# Side-chain changes in a nanobody against a mitochondrial inner membrane protease subunit

## The starting design

The starting design is a nanobody (VHH) modelled against a mitochondrial inner membrane protease subunit from Tylenchoidea, possibly a single domain of that protein. Every structure and outcome here is computed, and none is measured.

Target sequence: MQKSKIFLRRAIHATGIFCTCTAFFDLIGCPMSISGISMLPTLIPGDVVWISKIFSKPATGDIFVFTAPPDPTKNHIKRIVALEGDTARTKQGGRVLVPKNHIWVVSDNAKCPTVLDSRAYGPVNCGLIVGKATCLIWPPSRWSILKDRRNDEKAQIL

Starting nanobody: QVQLQESGGGLVQPGGSLRLSCAASGRISSSYLMSWFRQAPGKEREFVATAKLSDGDKFYADSVQGRFTVSRDNAKNTVYLQMNSLKPEDTAVYYCAIQEEEDEDNGPFYWGQGTQVTVSS

Structure prediction before any mutation:
């Protein structure tokens, strides 16, 4: 009887710790491994970034992870270059007014013809957002805060 | 699963040329991208070039633009990196990589084992 009460108390504590850790990664943030070349040179394949689930309103220059519009089983990570009410340009040179509750995202490796972003698939609904990439956490040699490139990036990308 | 085999590395004098090969085995599709990366001792891994297997669209890092050329042989599932006008700073282990989609930032990304290129007199 005394051993079963101690075992149950320890089992309750272990379950509580597990649930707290699981909730933290679901609600606060999580690591994400980078596997593509679309965000070069900012992100290299093999980098791990911290994805914050808690963030203020999306702003130009932010890096966000979102469900990929062409394939909902996959995620993309791109930089915001335009917000609702802004006019953005497609790959073909057409103009698009960014709708309410949408973002316009562009790859940092913008010269690479193989990258796929809003210039090809259009504005991204904010409901698809998974989180904000805030910092590089691995490898240790690349530890850094992901910087806002708002002014330079708009001029070069557009 | 895709397996990659690099070959063609070696020692070369400055101003010389080498041709690297990357052969892919396993199930691949025409939408795959094959890329070259390099890592010098004590430095971070650096992008070199990429080629789309379906149409041969190509992209090069600024540091190698005009000196390196990517080509492909779809019959052999092989991508080549022709390196001309080599400099000592090109000394590195060169890696081939492949991904299953054009722009999949968190999907499968397969690496080769690497081949050493040394440029010195």
């Amino acid at each position: 009887m005394q051993k079963s009460k101690i075992f149950l108390r320890r089992a309750i504590h272990a379950t509580g710790i597990f649930c707290t850790c699981t909730a933290f990664f679901d609600l606060i943030g999580c690591p994400m491994s980078i596997s593509g070349i679309s965000m070069l040179p900012t992100l290299i394949p093999g980098d791990v970034v911290w994805i914050s689930k808690i963030f203020s309103k999306p702003a130009t220059g932010d890096i966000f992870v979102f469900t990929a519009p062409p394939d909902p089983t996959k995620n993309h990570i791109k930089r915001i270059v335009a917000l609702e009410g802004d006019t953005a340009r497609t790959k073909q040179g057409g103009r698009v007014l960014v709708p309410k509750n949408h973002i316009w995202v562009v790859s940092d490796n913008a010269k690479c013809p193989t990258v796929l972003d809003s210039r090809a698939y259009g504005p991204v609904n904010c409901g698809l957002i998974v989180g904000k990439a805030t910092c590089l956490i691995w490898p240790p040699s690349r530890w850094s805060i992901l910087k806002d490139r708002r002014n330079d990036e708009k001029a070069q990308i557009l | 699963q895709v397996q990659l085999q690099e070959s063609g590395g070696g020692l070369v004098q400055p101003g010389g040329s080498l041709r690297l090969s990357c052969a892919a085995s396993g199930r691949i599709s025409s939408s795959y991208l094959m890329s070259w990366f390099r890592q010098a001792p004590g430095k971070e891994r650096e992008f070199v070039a990429t080629a789309k297997l379906s149409d041969g669209d190509k992209f090069y890092a600024d540091s190698v633009q005009g000196r390196f050329t990517v080509s492909r042989d779809n019959a052999k599932n092989t991508v080549y990196l022709q390196m001309n006008s080599l400099k000592p700073e090109d000394t590195a282990v060169y890696y081939c990589a492949i991904q299953e989609e054009e722009d999949e930032d968190n999907g499968p990304f397969y690496w080769g084992q690497g081949t050493q290129v040394t440029v010195s007199s």

Residues are numbered sequentially along each chain, without an antibody numbering scheme.

The binder's acidic CDR3 lies between the target's S35–S38 loop and its N75–K78 strand. Binder D105 hydrogen bonds to target S35, S38 and the I77 backbone, and forms a salt bridge with target K78. Beside it, binder E104 pairs with target K74.

Binder F37, F47, T50, F109 and W111 cover a nonpolar patch made of target I37, L40 and P45. CDR1 and CDR2 rest against the target's K111–T114 loop, and framework E44 forms a salt bridge with target R142. This design is the current lead as the trials begin.

## Trial 1: D105T and F109L

With D105T and F109L, both in CDR3, predicted affinity is much higher. Binder T105 gives up the aspartate's polar network, lies against target M32, V65 and I77, and hydrogen bonds to target N75. Binder E104 now occupies the site at target S38 and K78, so the loop appears to have slipped by one residue.

Binder L109 keeps the phenylalanine's contacts with target S35 and P45 but loses G36. Threonine plausibly suits its partly nonpolar surroundings, though neither change is tested alone. Both are carried forward.

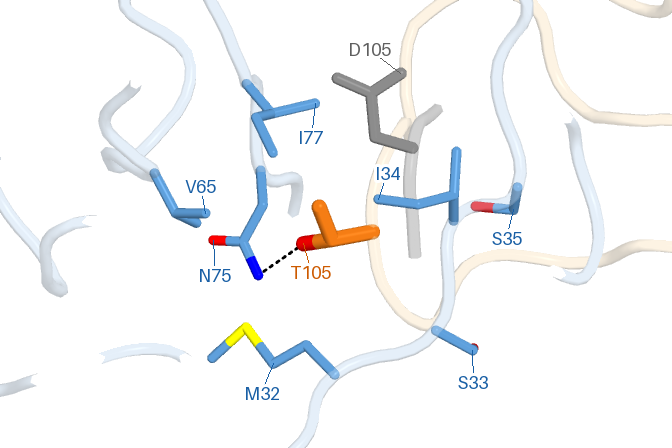
D105T with the old binder laid onto the new pose, showing the old side chain in gray, the new one in orange, and target residues including M32, V65, N75 and I77 in blue. Throughout, dashed lines are the polar contacts of just the one model drawn; the discussion ignores those that don't recur across predictions.

## Trial 2: E104A

E104A is predicted to be severely damaging. The binder's glutamate hydrogen bonds to target S38 and the I77 backbone and pairs with target K78, while its main chain bonds to target S35, G36 and N75. Alanine only grazes this region, and the binder settles in a different position. The carboxylate probably anchors the loop, holding its backbone in place too. E104 stays.

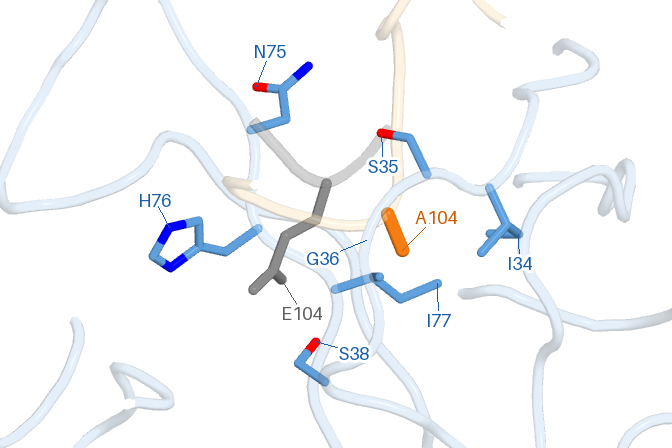
E104A with target S35, G36, S38, N75 and I77.

## Trial 3: L109G

L109G makes a poorer predicted binder. The leucine rests against target S35 and P45, whereas glycine makes no lasting contact. Binder Q99 now meets target P45 but loses its hydrogen bond to the target S35 backbone. The likely cost is reduced nonpolar cover over the proline, and the current lead keeps L109.

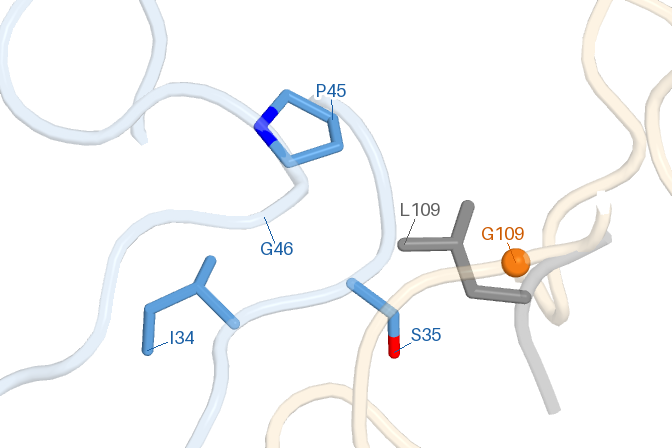
L109G with target I34, S35, P45 and G46.

## Trial 4: E102Y and T105F

Predicted affinity is far lower with E102Y and T105F. Binder Y102 still touches target L116 but lacks the glutamate's hydrogen bond to target H76. Binder F105 reaches more of the target than threonine does, adding I34 and H76, yet gives up the hydrogen bond to N75.

Binder D103 and E104 also lose their bonds to the target N75 backbone. The rings may disturb the loop's fit, though the loss cannot be assigned to either one. Neither is kept.

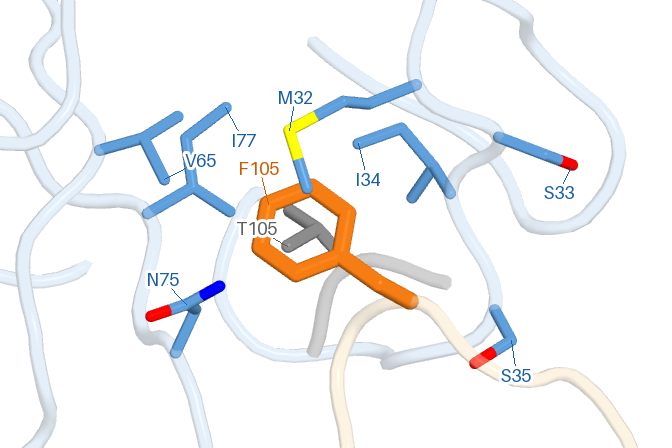
T105F with target M32, I34, V65, N75 and I77.

## Trial 5: K58T and E102Q

The pair K58T and E102Q is predicted to be tolerated, with no clear gain. In CDR2, binder K58 only brushes target P113, and threonine makes no persistent contact. Binder Q102 preserves the glutamate's contacts with target H76 and L116 and adds a main-chain bond to H76.

The binder moves somewhat, losing the salt bridge from its E44 to target R142. Gains and losses may cancel, and the current lead is unchanged.

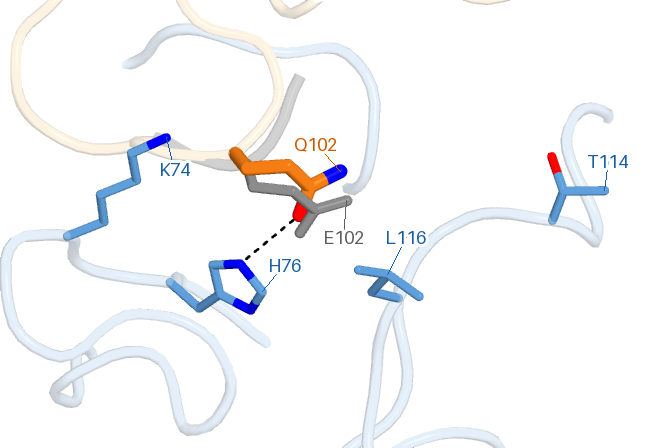
E102Q with target K74, H76, T114 and L116.

## Trial 6: L33N and G107Y

L33N with G107Y gives a much poorer predicted binder. In CDR1, L33 lies against target I37 and T114, while the polar asparagine hardly reaches I37. In CDR3, G107 makes a main-chain hydrogen bond to target S35 that tyrosine does not retain. Lost nonpolar contact and a crowded loop could each contribute. Both changes are discarded.

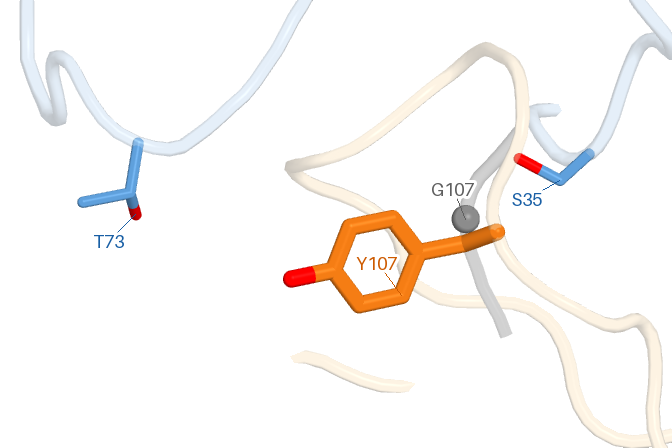
G107Y with target S35 and T73.

## Trial 7: E104D

E104D is predicted to be advantageous. The binder's aspartate keeps the glutamate's hydrogen bonds and its salt bridge to target K78, and now lies against target I77 in place of G36. Binder E100 and E101 gain contacts with target K74.

A side chain shorter by one methylene may deliver the same charge with less flexibility and seat the loop more closely. D104 joins the current lead.

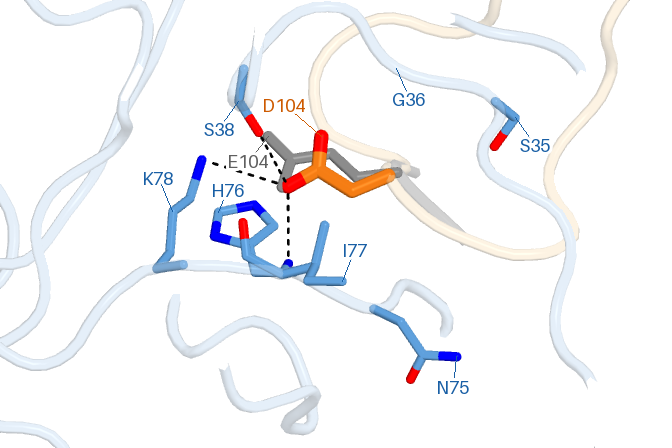
E104D with target S35, S38, N75, I77 and K78.

## Trial 8: E102Q

On its own in the current lead, E102Q lowers predicted affinity. Binder E102 hydrogen bonds to the target H76 side chain and L116 backbone. Glutamine loses these bonds, keeping its main-chain bond to H76 and its contact with L116. The link from binder E44 to target R142 also disappears.

The same change is tolerated alongside K58T in trial 5, so its effect seems to depend on the surrounding sequence. It is not adopted here.

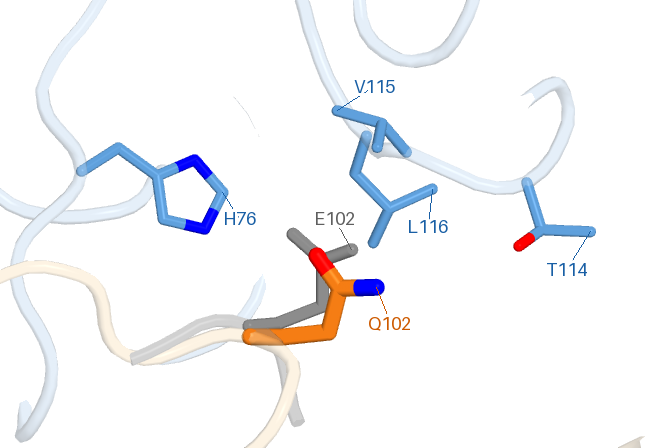
E102Q with target H76, T114, V115 and L116.

## Trial 9: G107Q

Predicted affinity falls sharply with G107Q. The binder's glutamine keeps the main-chain bond to target S35 and adds contact with that residue, so the local contacts do not explain the loss. Elsewhere, binder Q99 loses its bond to target S35, and binder E100 leaves target K74.

Glycine may allow a backbone shape or a close approach that a side chain hinders. G107 remains.

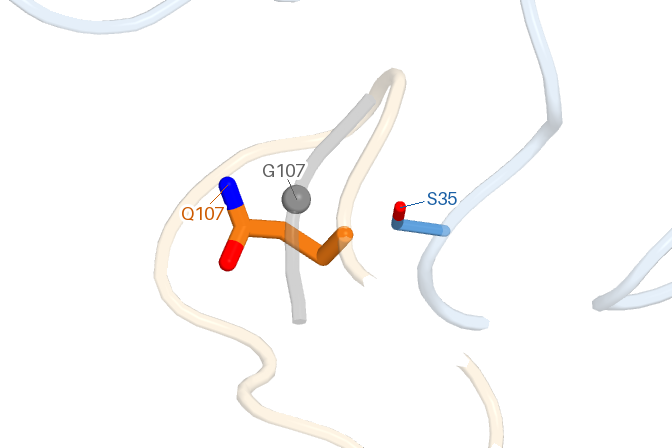
G107Q with target S35.

## Trial 10: K52F

K52F, in CDR2, leaves predicted affinity about the same. The binder's lysine touches target T114, and phenylalanine extends this to target I37 and C112. Meanwhile, binder L33 loses target I37 and binder F59 loses target P113. The ring may simply redistribute contact among neighbours, and K52 is retained.

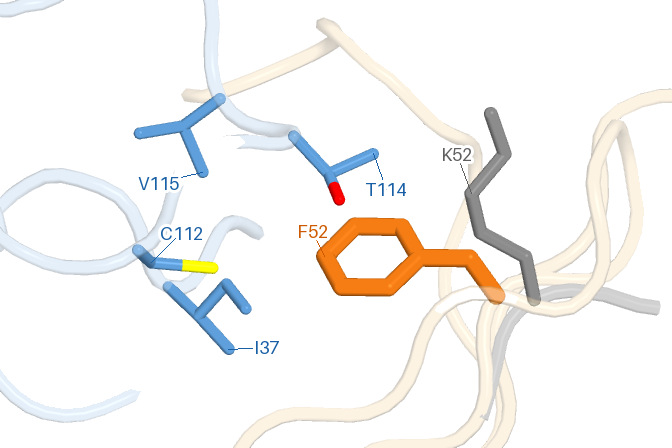
K52F with target I37, C112, T114 and V115.

## Trial 11: K58R

K58R is predicted to be tolerated, without benefit. The binder's lysine makes only glancing contact with target P113, and arginine finds no stable partner. This agrees with K58T in suggesting a position outside the working interface. The current lead stands.

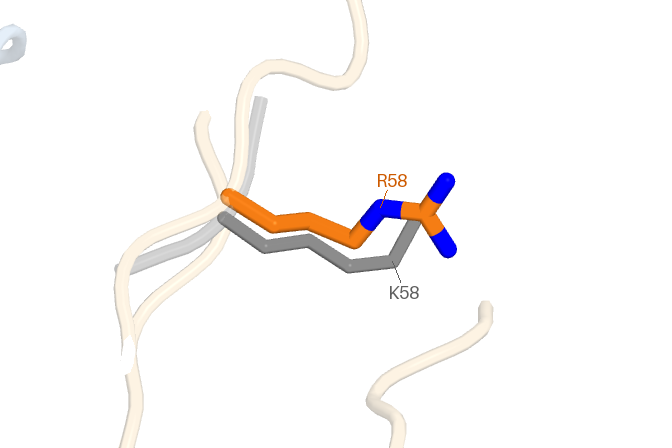
K58R, with no target residue close enough to be drawn.

## Trial 12: E102Q and D103W

Together, E102Q and D103W produce a better predicted binder. Binder Q102 keeps the glutamate's bonds to target H76 and L116 and adds one to the target T114 backbone. Binder W103, like the aspartate, touches target K74 and bonds through its main chain to target S35, but it loses the bond to the target N75 backbone.

Because E102Q alone lowers predicted affinity in this same lead, the tryptophan makes the difference in that background, although it is never tested with E102. Its broad ring may lie well along the lysine's hydrocarbon chain. Both changes are carried forward.

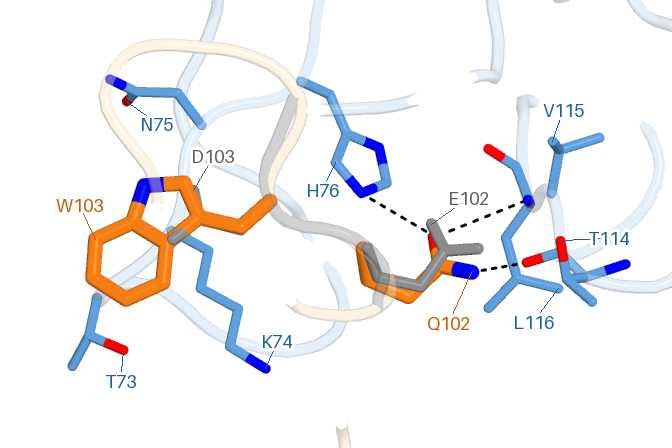
E102Q and D103W with target K74, N75, H76, T114 and L116.

## Trial 13: G107D

G107D is predicted to be highly damaging. The glycine's main-chain bond to target S35 is lost, and aspartate makes no sustained contact in return. Binder E100 also loses its salt bridge with target K74. Since neutral glutamine fares badly too, the problem is probably the presence of a side chain more than its charge. The change is dropped.

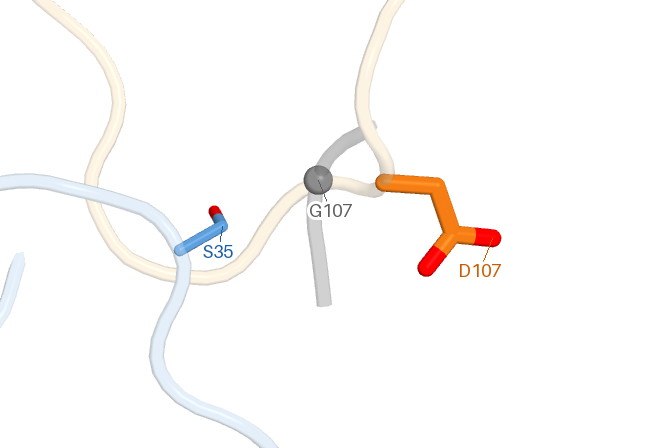
G107D with target S35.

## Trial 14: D104R and G107L

The variant carrying D104R and G107L is a far poorer predicted binder. It cannot be placed reliably on the target, so its contacts are unknown. Arginine puts a positive charge where the binder's aspartate pairs with target K78, and leucine adds bulk where glycine approaches target S35. Either could be responsible, and neither is kept.

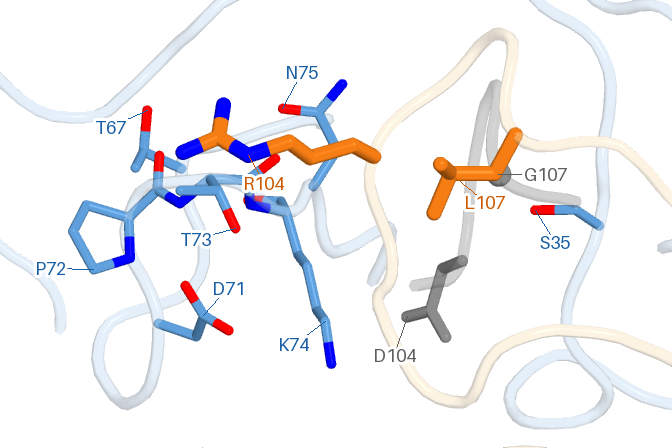
D104R and G107L laid onto the earlier design's pose, with target S35, T73, K74 and N75.

## Trial 15: L33W and D104N

With L33W and D104N, predicted affinity is much lower, and the modelled arrangement is too uncertain to read. Asparagine resembles the binder's aspartate in shape but cannot form its salt bridge with target K78. Tryptophan may be too large for the leucine's place against target I37 and T114. The effects cannot be separated, and the current lead is unchanged.

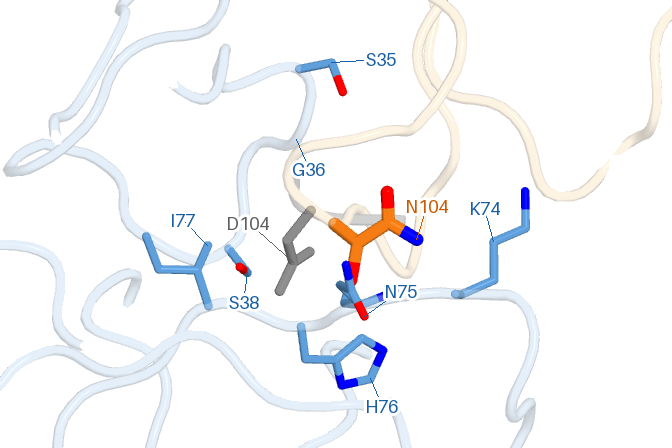
D104N with target S35, G36, S38, N75 and I77.

## Trial 16: D104N and N106S

D104N combined with N106S is predicted to be strongly damaging, again with no dependable placement. In the current lead, binder N106 rests on target M32 and hydrogen bonds to target S33, which the shorter serine may not fully reproduce. The recurrence of D104N points toward a need for the charge, though that change is never tested alone. Both are rejected.

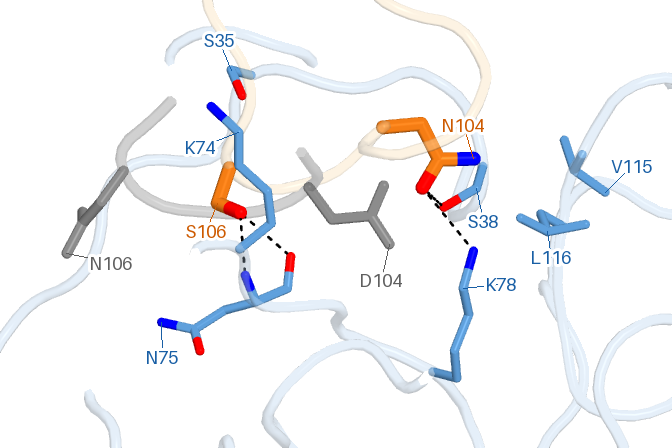
D104N and N106S with target S35, S38, N75 and K78.

## The final design

The best design comes from trial 12 and carries E102Q, D103W, E104D, D105T and F109L, all in CDR3. Its predicted affinity is far higher than that of the start, and its interface is modelled with confidence.

Final nanobody: QVQLQESGGGLVQPGGSLRLSCAASGRISSSYLMSWFRQAPGKEREFVATAKLSDGDKFYADSVQGRFTVSRDNAKNTVYLQMNSLKPEDTAVYYCAIQEEQWDTNGPLYWGQGTQVTVSS

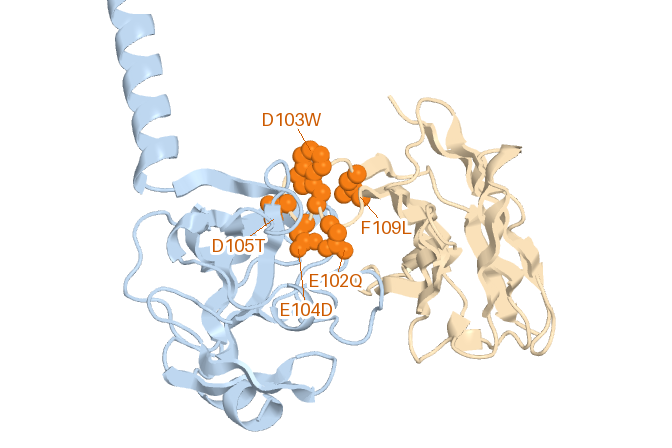
The whole final complex, with the target in pale blue, the binder in pale orange, and side chains that differ from the start as orange spheres.

## What this target wants from a binder

The predictions favor a CDR3 that hydrogen bonds to the target's S33–S38 stretch and N75–K78 strand. Its anchor is an acid at binder position 104, facing target S38 and K78, with aspartate preferred to glutamate. Binder position 107 favors glycine over every replacement tried.

Around these, the preferred binder has a small threonine at 105 against target M32 and I77, asparagine at 106 along target S33, and a nonpolar side chain at 109 over target P45. Tryptophan at binder 103 sits against target K74, and glutamine at binder 102 is favored only in its company. Binder L33 and the framework aromatics cover the target's I37, L40 and P45 patch, while changes at binder 52 and 58 make little predicted difference.

The predictions argue against removing or reversing the binder's charge at 104, adding a side chain at 107, stripping the side chain from 109, or placing aromatic rings at 102 and 105 together. Extra contact is not enough when it comes with a weakened hydrogen-bond network along CDR3.